Side-chain replacements in a nanobody against ribonuclease VapC1

The target was ribonuclease VapC1 from Mycobacterium tuberculosis.

Target sequence: MDECVVDAAAVVDALAGKGASAIVLRGLLKESISNAPHLLDAEVGHALRRAVLSDEISEEQARAALDALPYLIDNRYPHSPRLIEYTWQLRHNVTFYDALYVALATALDVPLLTGDSRLAAAPGLPCEIKLVR

Starting nanobody, numbered sequentially along the chain: QVQLVESGGGLVQAGASLRLSCAASGSLSSNRIFSYGWYRQAPGKQRELVAAIFARGDKKNYADSVKGRFTISRDRAKNMVYLQMNSLKPEDTAVYYCNFEVFEERGSYDSWGQGTQVTVSS

Computed backbone of the complex, before any changes:
């Protein structure tokens, strides 16, 4: 896999996870060109906030993850009118947030790297899904 | 910068066909084009997307009102984008614009043509 779109769940696992999937994800992201919509950064920040407030990680761990995030993801994409139009067309298949990642992966003709088994099992997606758990 | 020029518009009768062309000029040959698109604007209405094609993977999108009648295509060697419009209706009367979305590491921009008039009479 030379290039992918990566969703927020996979990125949070890579940055702050403790299991085998986090190690695999960090390796895959280092070996490939990673892409995401700008939405990614807000979703990662929100997930890290929840993890701190629920005592799953420390404030120091969340800060380190936020500091690493710019270096983990190679390219960010604006939510352009054409990307949003295609995202909207997927509204019956998945949530709008998930559809944005799927639409970007389809637009770039690359797989979507995800840790979300529900997204990976969703029928009728126009892009290849690579699940890492 | 990229300059876009549309051509192929005109006055036709309902049921006819037209083919619009969009030529890109300037220093675009190595730019990061994300998508090519055709928009239209009828008098008193907002500009709407008609058809789009993503630069990678050739995925095409169409407005519901034109599905099955219009086809977007491109010639990568000539930097040309086309809109084949079949079974034209008076409701298709509008100024048609081509648009390239270009995303680069140091900035992004949209490029628009000046538009070409399509008029469909009954």
């Amino acid at each position: 896999m030379d290039e992918c779109v990566v969703d927020a769940a996979a990125v949070v696992d890579a940055l702050a996870g403790k299991g085998a999937s986090a190690i695999v994800l960090r390796g895959l992201l280092k070996e490939s060109i990673s892409n995401a919509p700008h939405l990614l950064d807000a979703e990662v920040g929100h997930a890290l906030r929840r993890a701190v407030l629920s005592d799953e990680i420390s404030e120091e761990q969340a800060r380190a993850a936020l500091d690493a995030l710019p270096y983990l993801i190679d390219n960010r994409y604006p939510h352009s009118p054409r990307l949003i139009e295609y995202t909207w067309q997927l509204r019956h298949n998945v949530t709008f947030y998930d559809a944005l990642y799927v639409a970007l992966a389809t637009a770039l003709d690359v797989p979507l790297l995800t840790g979300d088994s529900r997204l990976a099992a969703a029928p009728g997606l126009p892009c290849e899904i690579k699940l890492v758990r | 910068q990229v300059q876009l020029v549309e051509s192929g518009g005109g006055l036709v009768q309902a049921g006819a066909s037209l083919r619009l062309s969009c030529a890109a000029s300037g220093s675009l040959s190595s730019n990061r084009i994300f998508s090519y698109g055709w928009y239209r604007q009828a008098p008193g209405k907002q500009r709407e997307l008609v058809a789009a094609i993503f630069a990678r993977g050739d995925k095409k999108n169409y407005a519901d009102s034109v599905k099955g009648r219009f086809t977007i295509s491109r010639d990568r060697a000539k930097n040309m984008v086309y809109l084949q419009m079949n079974s034209l209706k008076p409701e298709d009367t509008a100024v048609y614009y081509c648009n390239f979305e270009v995303f680069e590491e140091r900035g992004s921009y949209d490029s628009w043509g000046q538009g070409t008039q399509v008029t469909v009479s009954s």

All structures and binding outcomes here were estimated by computation, and none was measured.

Trial 1. The replacement p.Phe54Leu changed a CDR2 ring that rested against the target's helical residues Arg82, Tyr86 and Ala107. In silico, affinity fell far below that of the parent sequence (the leading design at any point, here the starting one). No reliable binding mode emerged. Leucine is hydrophobic too, but probably could not cover the same surface as a flat ring.

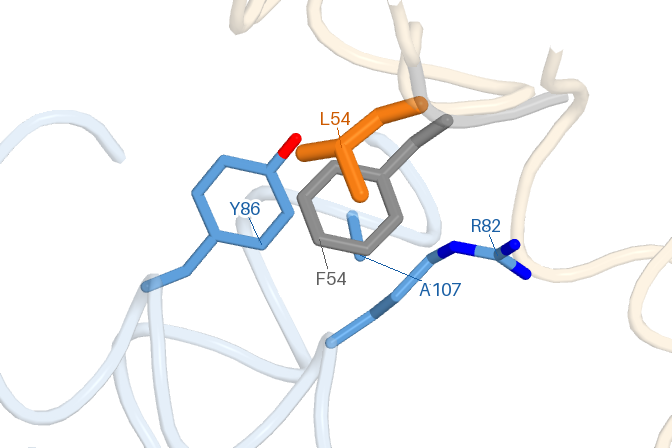
Replacement p.Phe54Leu near target Arg82, Tyr86 and Ala107, with the old side chain gray, the new one orange and target residues blue. Only one of the repeated predictions is pictured each time, with dashes for its possible hydrogen bonds; the text counts only contacts that most of the models share.

Trial 2. In CDR3, p.Glu101Tyr removed a glutamate that hydrogen-bonded to target Ser80 and lay against Arg82. The predicted outcome was a far looser binder than the parent sequence. Its position on the target was uncertain. A bulky, neutral ring may be a poor substitute for a carboxylate between a hydroxyl and a positive charge.

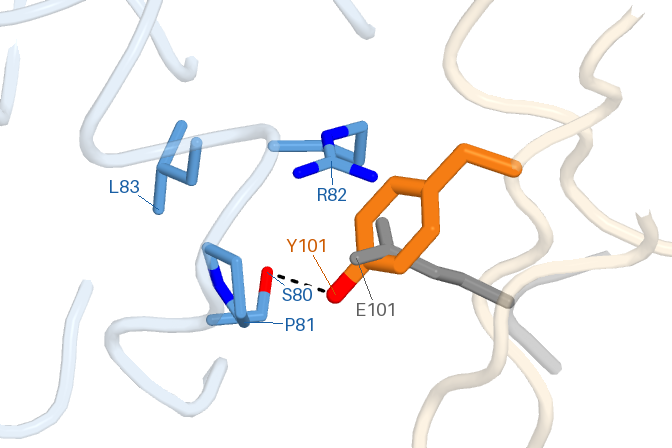
Replacement p.Glu101Tyr beside target Ser80, Pro81, Arg82 and Leu83.

Trial 3. The pair p.Gly37Leu/p.Arg56Gly altered CDR1 and CDR2. Gly37 only grazed target Arg82, whereas Arg56 formed a salt bridge with target Glu3, leaned on Leu108 and hydrogen-bonded to its backbone. Set against this variant, the parent sequence was expected to bind far better. No dependable complex was modelled. Losing the arginine's interactions or crowding position 37 could each have been responsible.

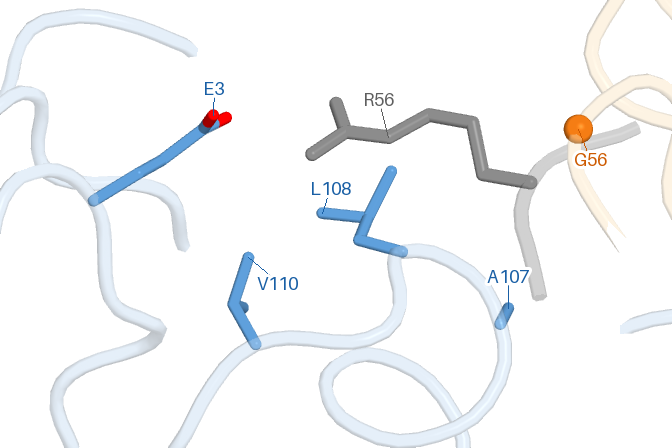
Replacement p.Arg56Gly, overlaid on the parent's pose, with target Glu3, Ala107, Leu108 and Val110.

Trial 4. With p.Glu101Gln, the CDR3 acid next to target Ser80 and Arg82 became an amide. Computed affinity declined steeply from that of the parent sequence, and the variant could not be placed reliably. Glutamine keeps glutamate's size and can still form hydrogen bonds, so this result, like the tyrosine one, suggested that the negative charge mattered.

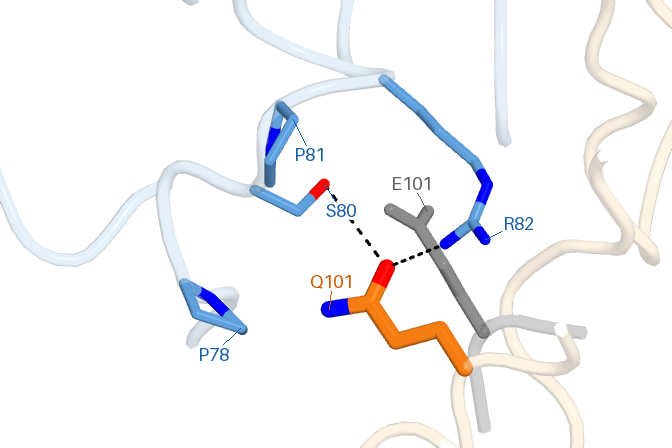
Replacement p.Glu101Gln near target Pro78, Ser80, Pro81 and Arg82.

Trial 5. Two rings changed in p.Phe34His/p.Phe103Gly. Phe34, in CDR1, nestled among target Tyr77, Leu83, Leu104, Ala107 and Leu108, while Phe103, in CDR3, lay over Tyr77, Pro78 and Ser80. The prediction was for much looser binding than the parent sequence offered, with no trustworthy pose. Histidine brought polarity to a greasy patch and glycine removed a side chain altogether, but their effects could not be separated.

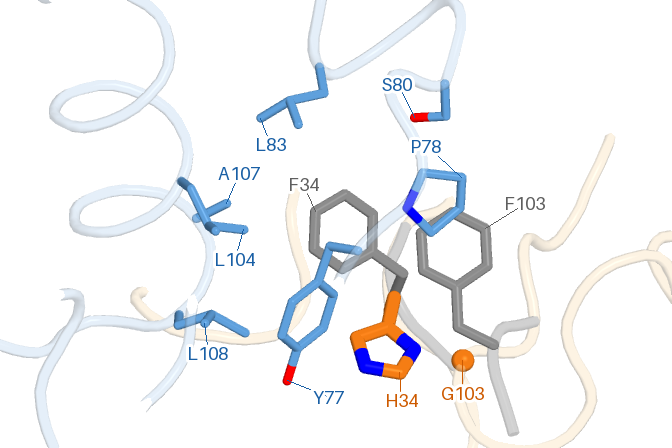
Replacements p.Phe34His/p.Phe103Gly, overlaid on the parent's pose, around target Tyr77, Pro78, Leu83, Leu104 and Leu108.

Trial 6. The replacement p.Phe54Tyr added a hydroxyl to the CDR2 ring touching target Arg82, Tyr86 and Ala107. The parent sequence was predicted to remain by far the better binder. The variant found no convincing pose. Together with the leucine result, this suggested a site closely fitted to phenylalanine, perhaps lacking room or a partner for the hydroxyl.

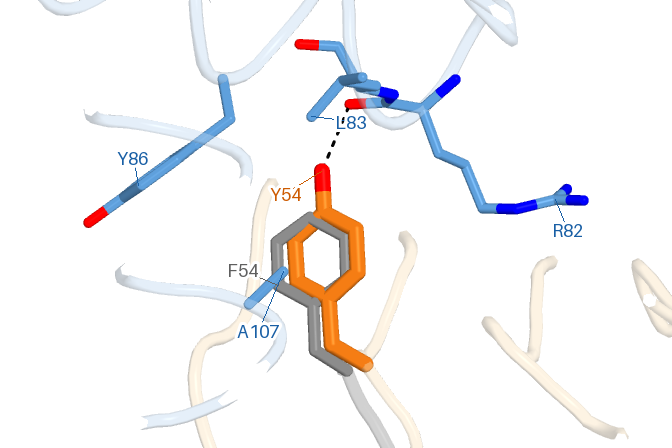
Replacement p.Phe54Tyr among target Arg82, Leu83, Tyr86 and Ala107.

Trial 7. In CDR1, p.Phe34Leu put a branched side chain where the ring had met target Tyr77, Leu83, Leu104, Ala107 and Leu108. In silico, affinity dropped far below that of the parent sequence, and the docking was unresolved. Hydrophobicity alone was apparently insufficient, and the patch probably needed the ring's reach and shape.

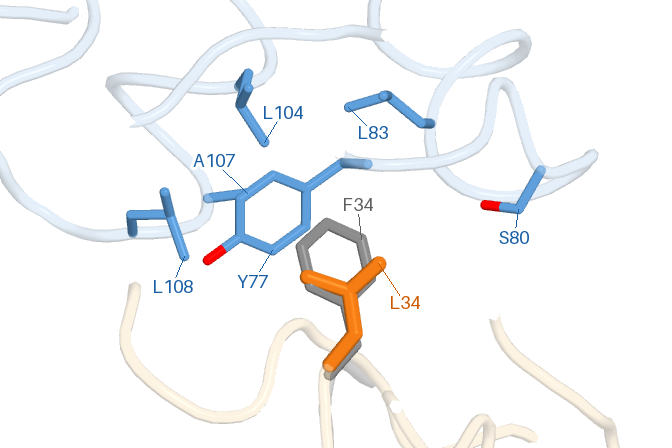
Replacement p.Phe34Leu facing target Tyr77, Leu83, Leu104, Ala107 and Leu108.

Trial 8. The pair p.Gly37Asn/p.Gly57Arg gave side chains to glycines in CDR1 and CDR2 that merely brushed target Arg82 and Asp109, respectively. The variant was modelled as a far looser binder than the parent sequence. With no reliable pose, there was no evidence that Arg57 reached the target's aspartate. Either new side chain may have been too large for its position.

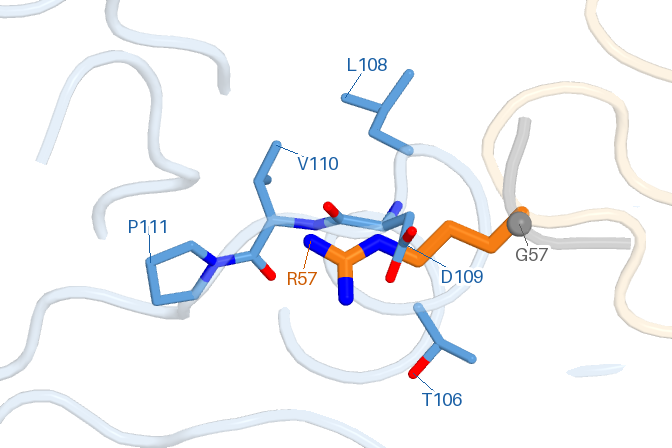
Replacement p.Gly57Arg, overlaid on the parent's pose, near target Thr106, Leu108, Asp109 and Val110.

Trial 9. In CDR3, p.Phe100Tyr changed a residue in only marginal contact with target Arg82. The parent sequence was expected to stay the better binder. Tyr100 made no consistent contact with the target, and the nanobody's Phe34 lost touch with target Leu83. The cost may have been indirect, through a shift in the loops.

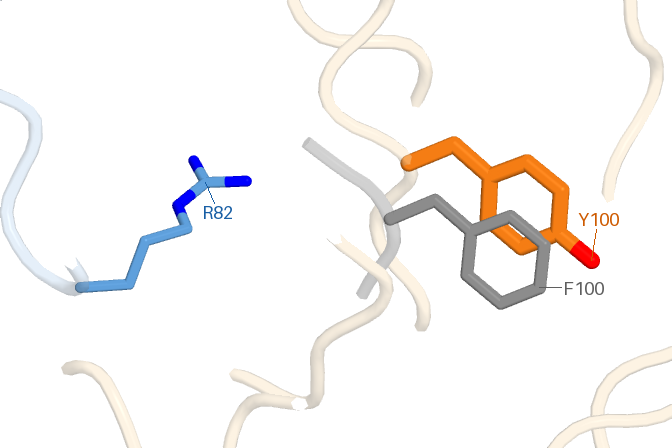
Replacement p.Phe100Tyr with target Arg82.

Trial 10. The replacement p.Tyr36Trp enlarged a CDR1 residue that skimmed target Arg82. Computed affinity declined relative to the parent sequence. Trp36 still hardly reached the arginine. The nanobody's Asn61 gained a hydrogen bond to target Gln89, but Phe34 parted from target Leu83 and Phe54 from Arg82. The larger ring may have unsettled the neighbouring packing.

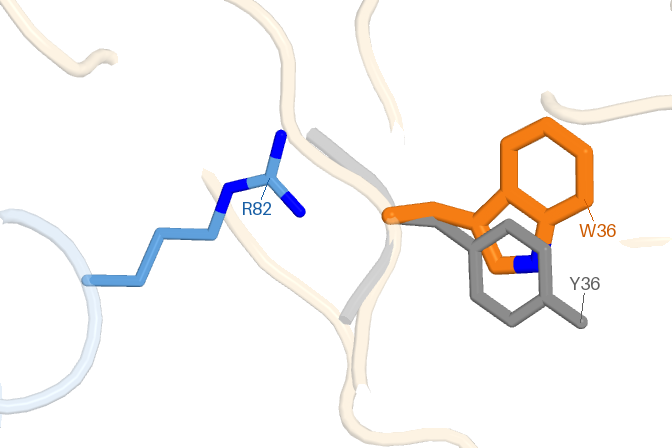
Replacement p.Tyr36Trp with target Arg82.

Trial 11. With p.Phe103Leu, CDR3 gave up the ring lying over target Tyr77, Pro78 and Ser80. The predicted outcome was a tighter binder than the parent sequence, and the replacement was carried forward. Leu103 kept contact with Tyr77 and Pro78. The nanobody's Glu101 and Asp110 formed salt bridges with target Arg82, and Glu101 also hydrogen-bonded to its backbone, although Phe34 lost target Tyr77 and Leu108. The smaller side chain may have let CDR3 settle its acids around the arginine.

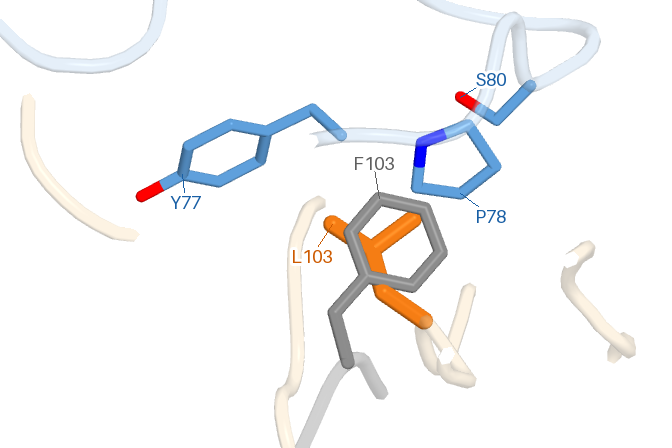
Replacement p.Phe103Leu beside target Tyr77, Pro78 and Ser80.

Trial 12. Both parts of p.Glu101Pro/p.Leu103Lys fell in CDR3. Glu101 was bonded to target Ser80 and Arg82, and Leu103 rested on Tyr77 and Pro78. The new parent sequence was expected to bind far better than this variant, which had no credible pose. Proline removed the acid and constrained the backbone, while lysine put a charge on a largely nonpolar surface. Either could explain the loss.

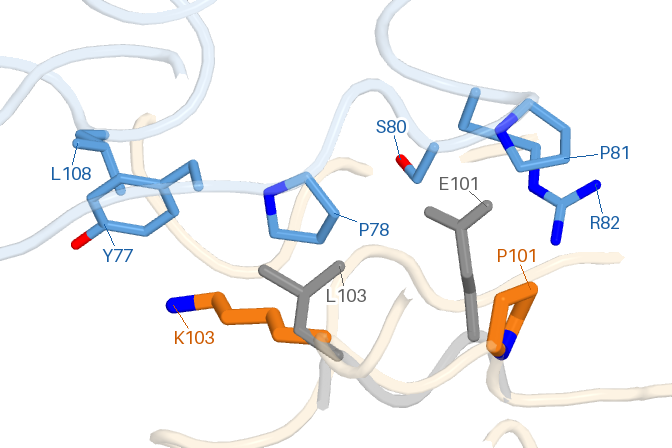
Replacements p.Glu101Pro/p.Leu103Lys, overlaid on the parent's pose, near target Tyr77, Pro78, Ser80 and Arg82.

Trial 13. The replacement p.Asn99Tyr changed a CDR3 residue that had hydrogen-bonded to target Arg82 in the starting design but now scarcely reached it. In silico, affinity improved over the parent sequence, and Tyr99 was retained. It lay against Arg82, as did the framework's Tyr39 and Leu49. Phe34 regained target Tyr77, while Glu101 lost its bond to the Arg82 backbone. Aromatic faces pair well with arginine's flat, charged end, so a fuller enclosure probably helped.

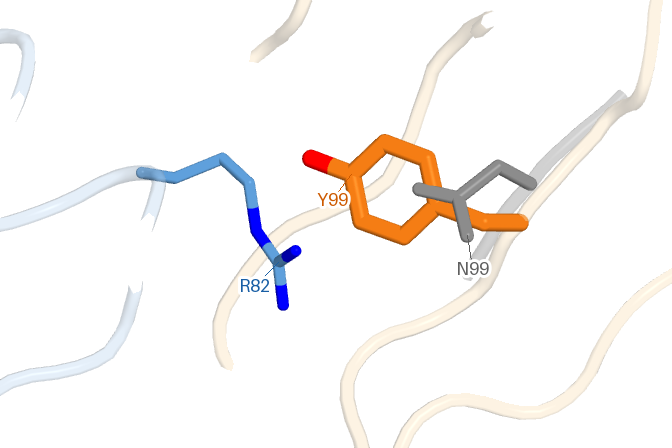
Replacement p.Asn99Tyr with target Arg82.

Trial 14. In CDR3, p.Leu103Trp put a large ring system where leucine touched target Tyr77. The prediction was for looser binding than with the parent sequence. Trp103 still met Tyr77, but a backbone hydrogen bond from the nanobody's Arg106 to target His38 disappeared. As with the original phenylalanine, extra bulk here seemed to hinder the seating of the loop.

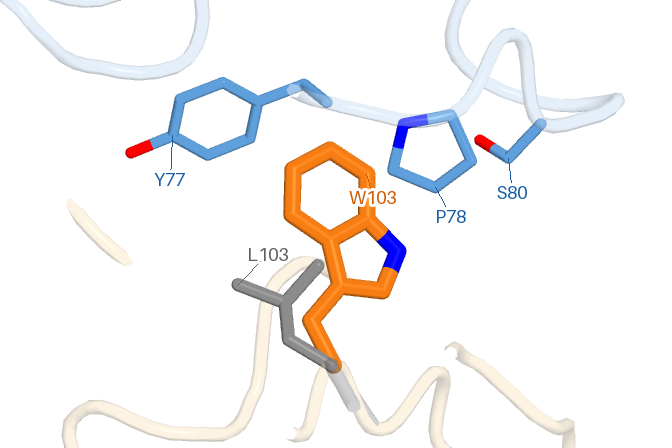
Replacement p.Leu103Trp beside target Tyr77, Pro78 and Ser80.

Trial 15. The replacement p.Phe54Leu was now made alongside Leu103 and Tyr99, with the CDR2 ring still against target Arg82, Tyr86 and Ala107. The parent sequence was predicted to be much the better binder. Again no reliable pose emerged, suggesting that the gains in CDR3 had not made this ring dispensable.

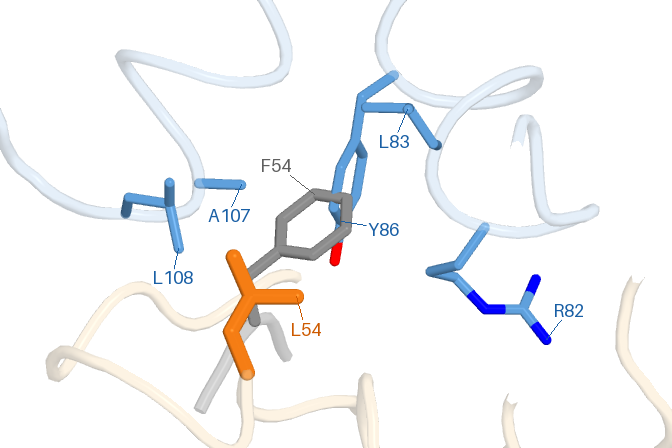
Replacement p.Phe54Leu among target Arg82, Leu83, Tyr86, Ala107 and Leu108.

Trial 16. The pair p.Gly57Ser/p.Lys59Val lay within CDR2. Gly57 lightly touched target Ala107 and Asp109, and Lys59 lay along Tyr86 and Thr106. Computed affinity rose above that of the parent sequence, and both replacements were kept. Ser57 hydrogen-bonded to the backbone of target Thr106 and Ala107 and fitted against Ala107 and Asp109, while Val59 held only Tyr86. A small hydroxyl suits exposed backbone at the end of a helix, and valine offers a compact nonpolar surface, but neither was tested alone.

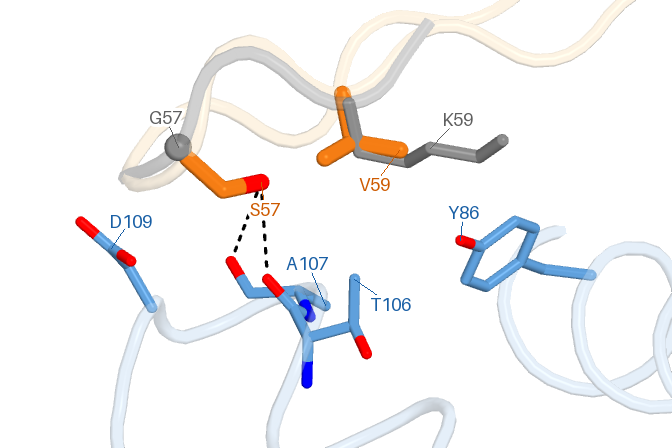
Replacements p.Gly57Ser/p.Lys59Val near target Tyr86, Thr106, Ala107 and Asp109.

Trial 17. The pair p.Phe34Ser/p.Gly107Phe removed a ring from CDR1 and added one to CDR3. Phe34 sat among target Tyr77, Leu104, Ala107 and Leu108, and the nanobody's Gly107 just reached target Pro78. The variant was modelled as a looser binder than the parent sequence. Ser34 made no lasting contact, and Phe107 only grazed Pro78. In CDR2, Phe54 and Val59 picked up target Thr106, and Val59 also Pro126, but Arg56 lost its salt bridge to target Glu3 and Ser57 let go of Ala107. Vacating the hydrophobic patch may have shifted CDR2, though neither replacement was isolated.

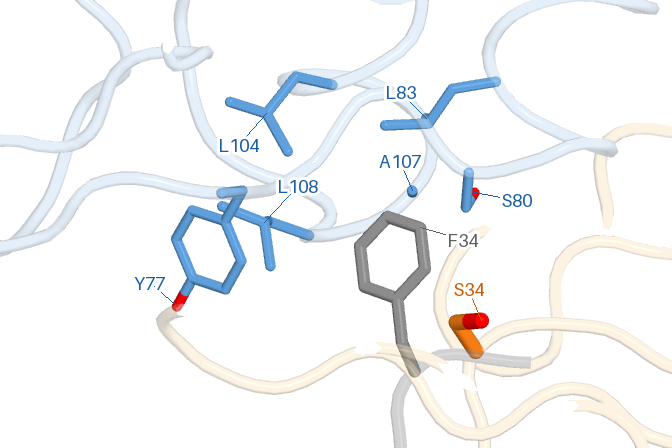
Replacement p.Phe34Ser facing target Tyr77, Leu83, Leu104, Ala107 and Leu108.

Trial 18. The replacement p.Phe34Leu changed only the CDR1 ring contacting target Tyr77, Leu104, Ala107 and Leu108. The parent sequence was expected to bind far better. Leu34 made just a glancing contact with Leu108, and the backbone hydrogen bond from the nanobody's Arg106 to target His38 was lost. Leucine again seemed unable to fill the patch. The contacts did not explain why it fared worse than the serine-containing pair.

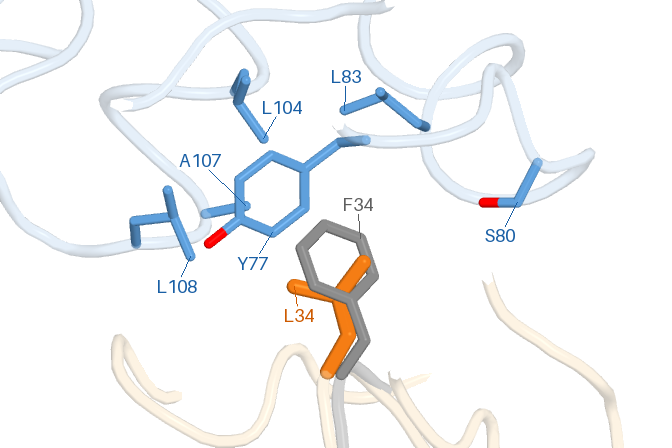
Replacement p.Phe34Leu against target Tyr77, Leu83, Leu104, Ala107 and Leu108.

The best design overall came from trial 16 and carried p.Gly57Ser/p.Lys59Val/p.Asn99Tyr/p.Phe103Leu. It was predicted to bind far better than the starting nanobody, with a confidently modelled interface.

Final sequence: QVQLVESGGGLVQAGASLRLSCAASGSLSSNRIFSYGWYRQAPGKQRELVAAIFARSDVKNYADSVKGRFTISRDRAKNMVYLQMNSLKPEDTAVYYCYFEVLEERGSYDSWGQGTQVTVSS

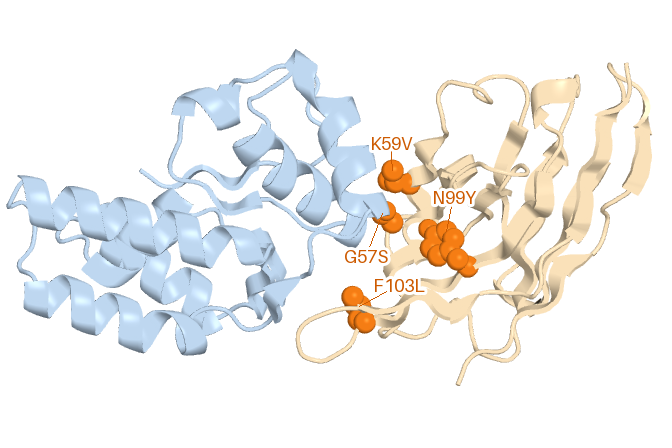
The final complex, with the target pale blue, the nanobody pale orange and side chains that differ from the start as orange spheres.

The predictions favored a binder that surrounded target Arg82 with acids and rings: salt bridges from Glu101 and Asp110, and packing from Tyr39, Phe54 and Tyr99, helped by Leu49. They favored phenylalanine at nanobody position 34, for the hydrophobic patch of target Tyr77, Leu104, Ala107 and Leu108, and at position 54, beside target Tyr86. At position 103, leucine suited target Tyr77 better than either larger ring. In CDR2, the preferred combination had Arg56 paired with target Glu3, a small hydrogen-bonding serine at 57 for the backbone of target Thr106 and Ala107, and valine at 59 against Tyr86.

The predictions argued against replacing Phe34 or Phe54, even conservatively, against neutralizing Glu101, and against enlarging Tyr36 or Phe100. Side chains at position 37 and the loss of Arg56 also looked unfavorable, although those changes were tested only in pairs.